The target is a leucine-rich repeat domain-containing protein from Gimesia, and the sequence here may represent just one domain of it. The site is a run of neighbouring strands and their flanking loops, mixing greasy and charged side chains. The binder is a nanobody, numbered sequentially along its chain rather than by an antibody scheme.

Target sequence: MKNFTSMNNYSVFMSFIFLLLCSGCGKTDEPATDSIKALGGIIISDDTGNIIRVYFSGSTISDVGLVHLKELTNLTTLDLRHTDISDAGLVHLKGLNNLTTLNLRGTNISDAGLVYLKELTNLTTLDLGSTKVSDAGLVYLKELNNLTILSLAMTDISDAGLVHLKELTRLTLLWLLETKVTEEGVMKLNAAIPDCLIHY

Starting nanobody: EVQLVESGGGLVQAGGSLRLSCAASGSISDIRSRRWYRQAPGKQRELVASIGYSGKIKYVDSVKGRFTISRDNAENTLYLQMNSLKPEDTAVYYCWDGDMDNIFVHYWGQGTQVTVSS

Predicted starting complex, target first:
Amino acid sequence: MKNFTSMNNYSVFMSFIFLLLCSGCGKTDEPATDSIKALGGIIISDDTGNIIRVYFSGSTISDVGLVHLKELTNLTTLDLRHTDISDAGLVHLKGLNNLTTLNLRGTNISDAGLVYLKELTNLTTLDLGSTKVSDAGLVYLKELNNLTILSLAMTDISDAGLVHLKELTRLTLLWLLETKVTEEGVMKLNAAIPDCLIHY
Amino acid sequence: EVQLVESGGGLVQAGGSLRLSCAASGSISDIRSRRWYRQAPGKQRELVASIGYSGKIKYVDSVKGRFTISRDNAENTLYLQMNSLKPEDTAVYYCWDGDMDNIFVHYWGQGTQVTVSS
């Protein structure tokens, strides 16, 4: 009888431990996973099932579709390159404070949308190339002090906008190719951020 | 992956000419920017000339009128014709190729030495 009673108690105990070890599994990003994949997204998760990277490059995702990202608080990398995302969609990125890499190249983002990025202070890599961003929008990047890589290639940026970048002293790479900047403007900026390689 | 190989460097007298070549191999996207940089001893690497993906050509002031950048798309080769060379043009010259669609995809050549004697 002892072994039979121990087996029952052991079985219940083992089941309880199993349930406790899996209690976090029900909080994973699984519902968002299906929605993201349906929108053409590619997902990378960490060891515990949290989504850390999402790639939508070239997909048909819309501003409304970004609602599925709101709860992905562990997201570090988001690639929206060559999608139809506009300023209105960026509201859904608020609160994604673990983002370090954001690719918005070739989207319909303008200066107005950059207001939604100014609190994403963990960003280290930001690609705004081939967007509608101009000199005035760069004011919203002033406090992204962790930026090491910034692309503004193929935008309407000119020397006048570069003043907004001079406090980004952690920049090591700045892409300004196919913009309106001049050698003189770049040299002035490079004096303020001398460790940054500037492609213009 | 792209590999860049520079050639055509060497020793030349002031007032002379050199033509640098940069052959590119491997898979290449549609939108590239191709450039020449140079680095003199103890100095930072600096832009010399570029061809943007749109074909727009740019030179830094110190070489304007003396240097000519060109490319041969059929041979996937970038050129720099350097005329009226000055001792201050002495540097290692580097070819650079950038994928305008992906800032993580850019390549440097190994460099070729240009030495201009006075």

At the outset, the nanobody's CDR3 reaches from the target's Arg81, His82 and Arg105 across to Trp175 and Leu177. CDR1, CDR2 and the framework meet the target around Glu178, His199 and Tyr200. Every structure and binding effect below is computed, not measured. Each step mutates the incumbent, the best design so far, and is judged against it.

## Step 1: Positions 98 and 101

The variant with Gly98 to Val and Asp101 to Glu is predicted to lose much of its affinity. In the starting CDR3, Gly98 only grazes the target's Trp175, while Asp101 forms salt bridges with target Arg81 and Arg105 and hydrogen-bonds to His82. The variant has no reliable pose. Valine may restrict a loop that needs glycine's flexibility, but the two mutations cannot be separated. The starting design stays.

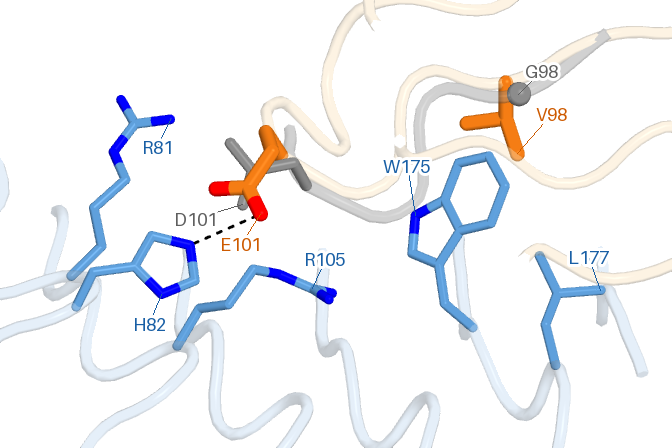
Asp101 to Glu and Gly98 to Val near target Arg81, His82, Arg105 and Trp175, with old side chains gray, new ones orange and target residues blue. The close-ups each come from a single predicted structure, whose polar contacts are dashed; some don't hold up in repeat predictions, and the text doesn't count them.

## Step 2: Positions 33 and 106

Next come Ser33 to Tyr and His106 to Gln, and the result is a far tighter predicted binder. In CDR1, Ser33 hardly reaches the target's Leu177, whereas tyrosine lies against Leu177 and Glu178 and hydrogen-bonds to the latter. In CDR3, position 106 trades packing on target Trp175 for a hydrogen bond to His199, a natural job for glutamine's amide.

The binder's Trp108 also gains contact with target Leu197, although its Tyr53 lets go of Met154 and Glu178. Either mutation could drive the gain, and both enter the new incumbent.

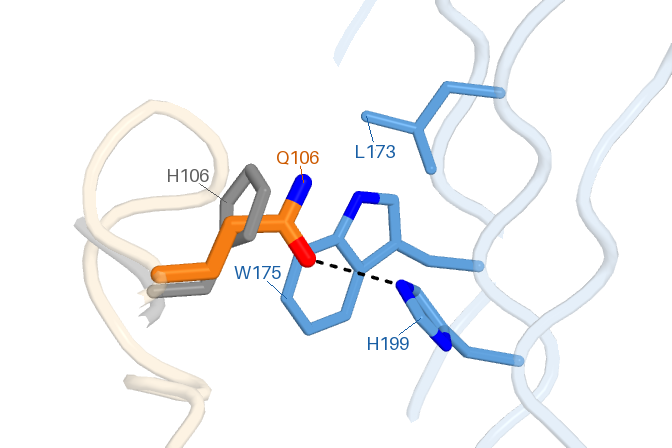
His106 to Gln beside target Leu173, Trp175 and His199.

## Step 3: Positions 103 and 104

Ile103 to Pro with Phe104 to His seems, in the prediction, to diminish affinity sharply. The incumbent's Ile103 nestles among the target's Asp127, Ile149, Ser151 and Trp175, and Phe104 rests on target Thr125. No dependable pose emerges for the variant. Proline's shorter reach and rigid backbone may spoil this part of CDR3. Neither mutation is kept.

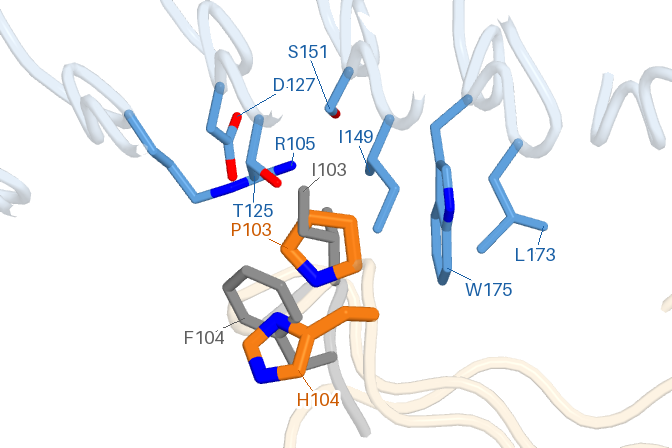
Ile103 to Pro and Phe104 to His near target Thr125, Asp127, Ile149 and Trp175.

## Step 4: Positions 30, 33, 103 and 106

With Asp30 to Ser, Tyr33 to Ser, Ile103 to Pro and Gln106 to His, the binder is expected to grip far less tightly. Asp30 in CDR1 has no stable contact to lose, but the other mutations undo step 2 and remove the well-packed isoleucine. The variant cannot be placed with confidence, so the incumbent stands.

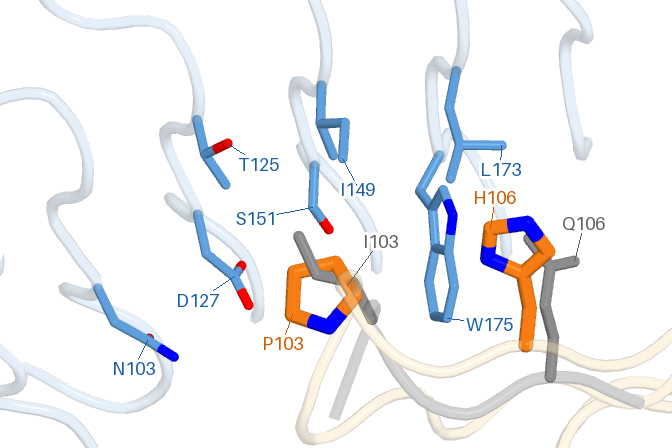
Ile103 to Pro and Gln106 to His near target Asp127, Ile149, Leu173 and Trp175.

## Step 5: Positions 101 and 104

The Asp101 to Ser and Phe104 to His variant is predicted to lose affinity. Serine preserves the backbone hydrogen bond to the target's Arg81 but gives up the contacts with His82, while histidine only brushes target Thr125. Removing an acid from beside two target arginines plausibly contributes. Both mutations are dropped.

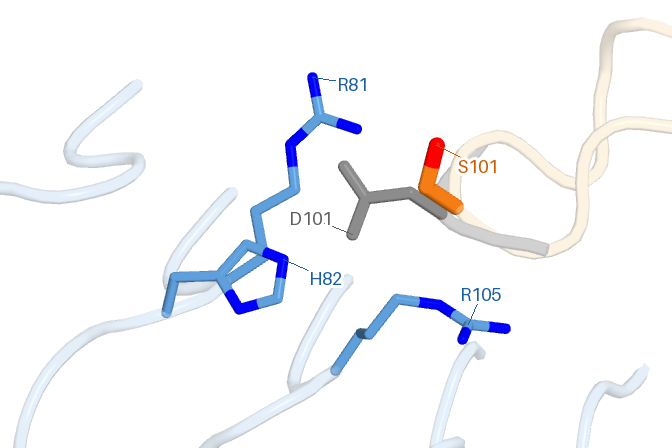
Asp101 to Ser beside target Arg81, His82 and Arg105.

## Step 6: Positions 35, 101, 102 and 104

Here the mutations are Arg35 to Pro, Asp101 to Gly, Asn102 to Asp and Phe104 to Tyr, giving a far looser predicted binder. Proline in CDR1 loses arginine's hydrogen bond to the backbone of target Tyr200, and glycine loses target His82. Position 102 remains at the fringe of target Arg81.

Tyr104 adds hydrogen bonds to the target's Thr101 and Thr125 and packs against Ile149. Those extra contacts do not rescue the combination, which is set aside.

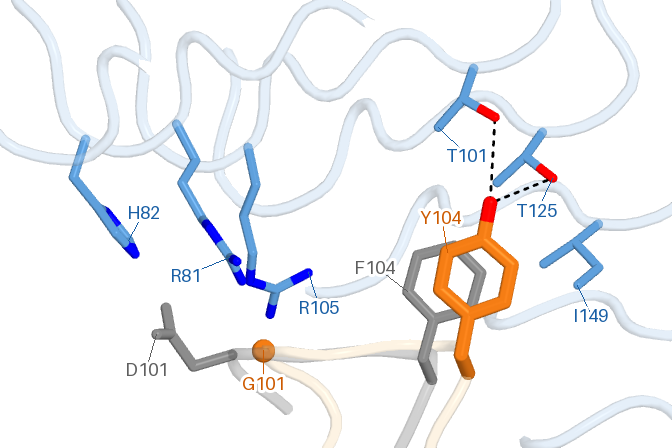
Phe104 to Tyr and Asp101 to Gly near target Arg81, His82, Thr101 and Thr125.

## Step 7: Positions 35, 58, 98 and 103

Together, Arg35 to Met, Lys58 to Trp, Gly98 to Ile and Ile103 to Ser appear to cut predicted affinity severely. The incumbent's Arg35 and CDR2 Lys58 both hydrogen-bond to the backbone of target Tyr200. Both are replaced, while CDR3 gains bulk at 98 and loses it at 103. With no trustworthy pose, the cause is unresolved, and nothing carries forward.

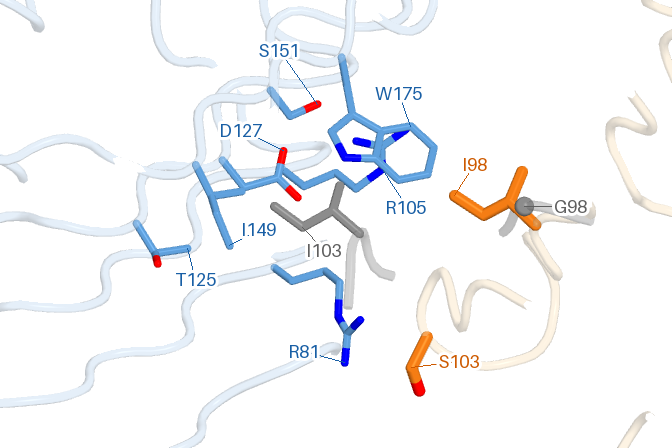
Ile103 to Ser and Gly98 to Ile near target Asp127, Ile149 and Trp175, with the variant laid onto the earlier design's pose.

## Step 8: Positions 35, 96, 101 and 104

The form carrying Arg35 to Pro, Trp96 to His, Asp101 to Glu and Phe104 to Ser is modelled to grip about as tightly as the incumbent. Glu101 holds on to the target's His82 and adds a salt bridge with Arg81. His96 in CDR3 leaves target Trp175 but hydrogen-bonds to His199, and the binder's Tyr33 now packs against both.

Pro35 and Ser104 contribute little contact, so gains may be offsetting losses. Glutamate at 101 is evidently tolerable in this setting, which casts more suspicion on Val98 in step 1. The incumbent stays.

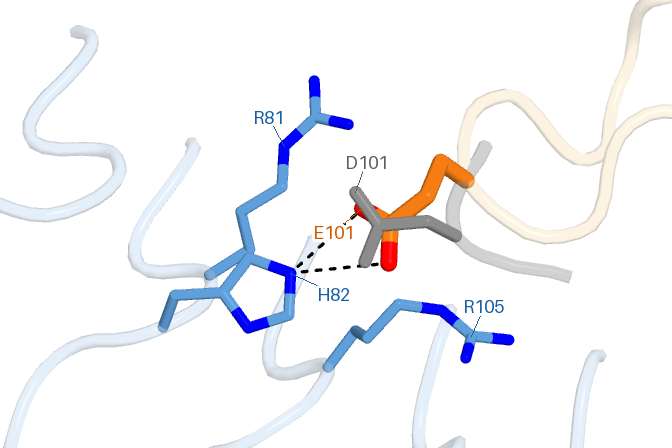
Asp101 to Glu beside target Arg81, His82 and Arg105.

## Step 9: Positions 35, 96, 103 and 104

A variant with Arg35 to Val, Trp96 to Tyr, Ile103 to Tyr and Phe104 to His is expected to lose a great deal of affinity. Tyr96 engages the target's Leu197 and His199, but Tyr103 abandons the patch that isoleucine occupies, perhaps because the ring fits poorly. Val35 and His104 make little or no contact, and the binder's Met100 loses its backbone hydrogen bond to target Arg105. The set is discarded.

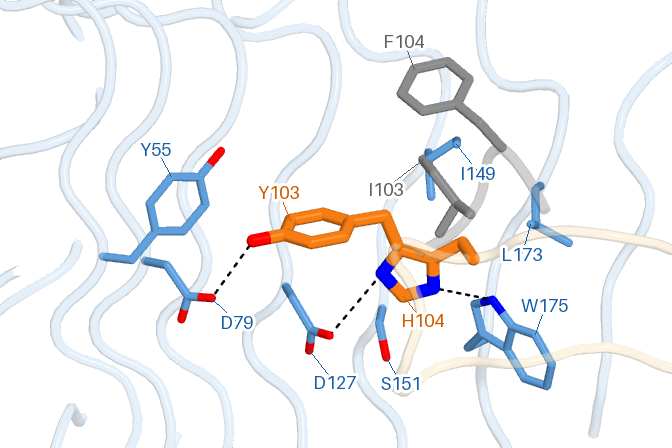
Ile103 to Tyr and Phe104 to His near target Asp127, Ile149 and Trp175, with the old binder laid onto the new pose.

## Step 10: Positions 33, 96, 103 and 104

This step tests Tyr33 to Lys, Trp96 to His, Ile103 to Val and Phe104 to Gln, and the predicted binding is far looser. Lysine finds no lasting partner, despite the target's nearby Glu178. The smaller Val103 keeps target Ile149 and Trp175 but misses Asp127 and Ser151, and His96 also leaves Trp175. Gln104 adds a hydrogen bond to target Thr125, yet thinner packing overall probably outweighs it. The incumbent is unchanged.

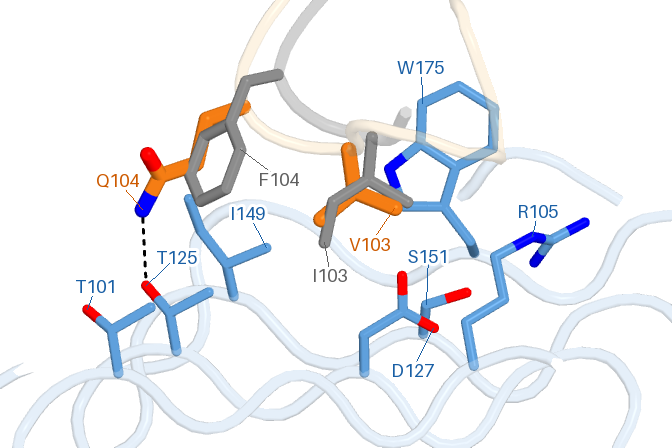
Ile103 to Val and Phe104 to Gln near target Thr125, Asp127, Ile149 and Trp175.

## Step 11: Positions 35, 99, 103 and 104

Arg35 to Ile, Asp99 to Asn, Ile103 to Trp and Phe104 to Leu seem to reduce computed affinity greatly. Ile35 loses the bond to target Tyr200, Asn99 skims target Trp175 as aspartate does, and Leu104 still rests on target Thr125. Trp103 spreads across the target's Thr125, Leu126, Asp127, Ile149 and Trp175, even hydrogen-bonding to Asp127. The contacts do not explain so large a drop. None of the mutations is retained.

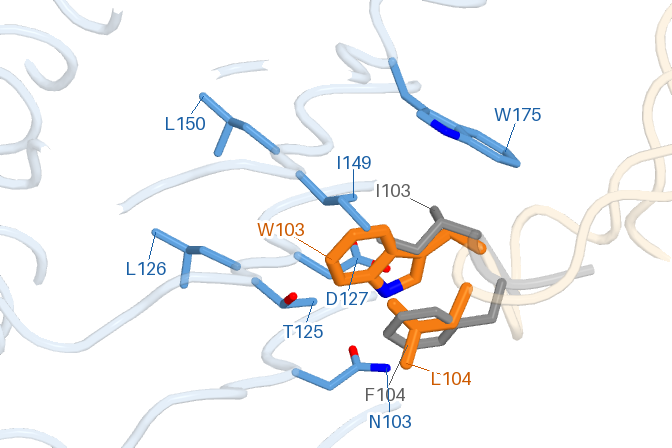
Ile103 to Trp and Phe104 to Leu near target Thr125, Leu126, Asp127 and Trp175.

## Step 12: Positions 102 and 103

The Asn102 to Asp and Ile103 to Pro form is predicted to grip much less tightly. Position 102 stays marginal to the target's Arg81. Proline still touches target Asp127 and Trp175 but loses Ile149 and Ser151. This is the clearest hint that isoleucine's fit matters, though the added charge at 102 could share the blame. The incumbent holds.

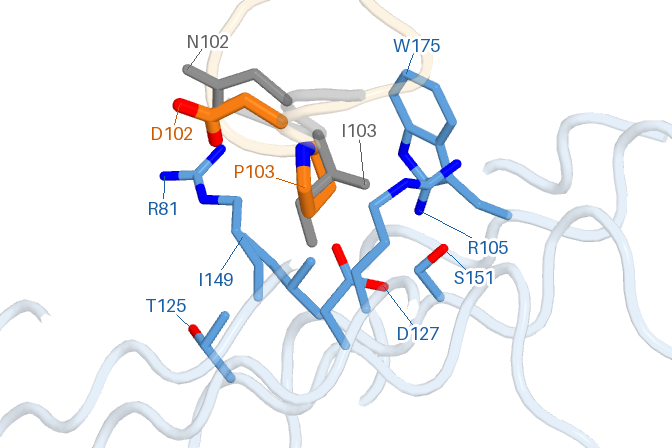
Ile103 to Pro and Asn102 to Asp near target Arg81, Asp127, Ile149 and Trp175.

## Step 13: Positions 58 and 104

The Lys58 to Thr and Phe104 to His variant is expected to lose affinity heavily. Lys58 lies along the target's Tyr200 and bonds to its backbone, a reach that threonine probably cannot match. Histidine replaces the ring on target Thr125. No convincing pose remains to confirm either effect, and both mutations are left behind.

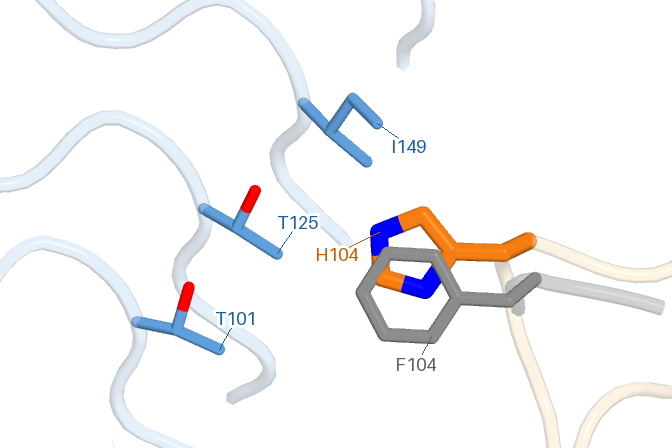
Phe104 to His near target Thr101, Thr125 and Ile149.

## Step 14: Positions 33 and 99

Now Tyr33 to Trp is paired with Asp99 to Val, yielding a much looser predicted binder. Tryptophan still packs on the target's Leu177 and Glu178 but loses the hydrogen bond to Glu178. Val99 drifts off target Trp175, and the framework's Asp61 loses its backbone bond to target Glu183. These are modest changes for such a fall, so Asp99 may help shape CDR3. The pair is not adopted.

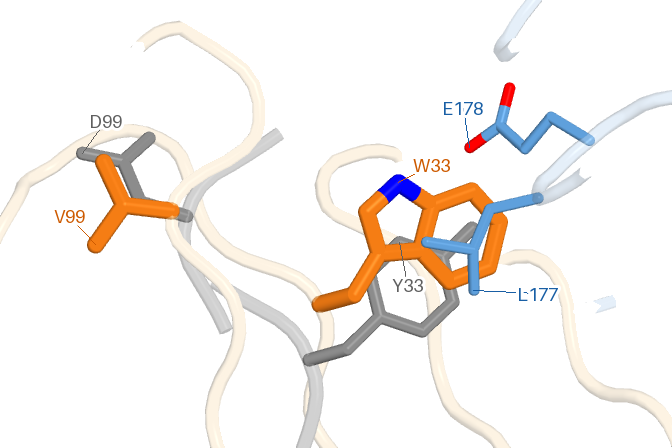
Tyr33 to Trp and Asp99 to Val, with target Leu177 and Glu178.

## Step 15: Positions 33, 35, 52 and 104

Tyr33 to Ser, Arg35 to Leu, Gly52 to Ala and Phe104 to Leu seem to enhance predicted affinity. Leu35 exchanges the hydrogen bond to target Tyr200 for packing against Leu177 and His199, a surface suited to a nonpolar side chain. Ser33 keeps contact with target Leu177, while Ala52 in CDR2 meets Glu178, which position 33 has released. Leu104 only skirts target Thr125 and Ile149.

The binder's Tyr37, Ser50 and Ser54 gain hydrogen bonds to target Ile198, Tyr200 and Glu178 respectively, though Lys58 loses its bond to Tyr200. Smaller CDR1 side chains may let this face settle closer, but no single mutation can take the credit. All four carry forward.

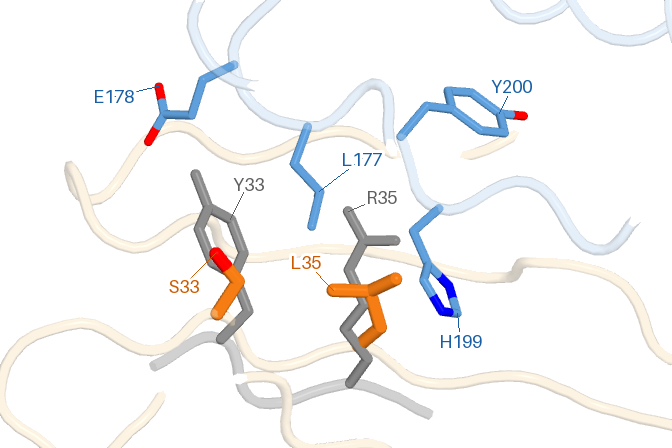
Arg35 to Leu and Tyr33 to Ser beside target Leu177, Glu178, His199 and Tyr200.

The step 15 design is the best overall, with a confidently modelled interface and far stronger predicted binding than the start. Its net mutations are Arg35 to Leu, Gly52 to Ala, Phe104 to Leu and His106 to Gln.

Final nanobody: EVQLVESGGGLVQAGGSLRLSCAASGSISDIRSRLWYRQAPGKQRELVASIAYSGKIKYVDSVKGRFTISRDNAENTLYLQMNSLKPEDTAVYYCWDGDMDNILVQYWGQGTQVTVSS

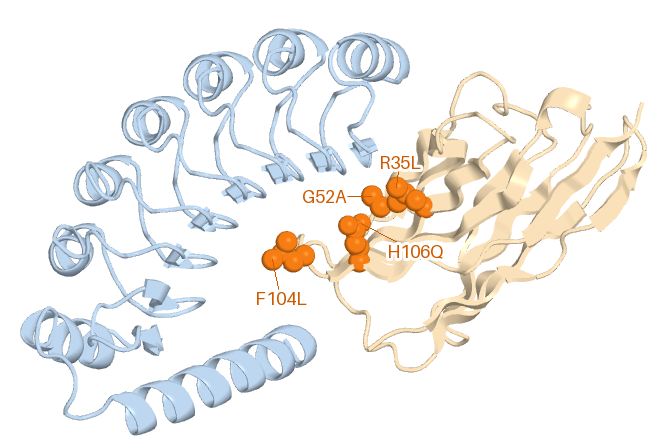
The whole final complex, with the target pale blue, the binder pale orange and side chains that differ from the start as orange spheres.

## What this target wants

The predictions favor nonpolar packing around the target's Trp175 and Leu177, supplied by the binder's Leu35, Trp96, Met100 and Ile103. Every variant that replaces Ile103, with something larger or smaller, fares far worse, although always alongside other mutations.

Around that core, they favor an acid at binder position 101 facing the target's Arg81, His82 and Arg105, and hydrogen bonds from binder Tyr37 and Gln106 to target His199. In CDR2, Ala52 and Ser54 suit target Glu178, and the long Lys58 suits target Tyr200.

Binder positions 33 and 104 are more accommodating: serine or tyrosine can serve at 33, and phenylalanine or leucine at 104, depending on their neighbours. The predictions argue against proline at 103 and, more tentatively, against branched side chains at 98, histidine at 104 and replacing Lys58.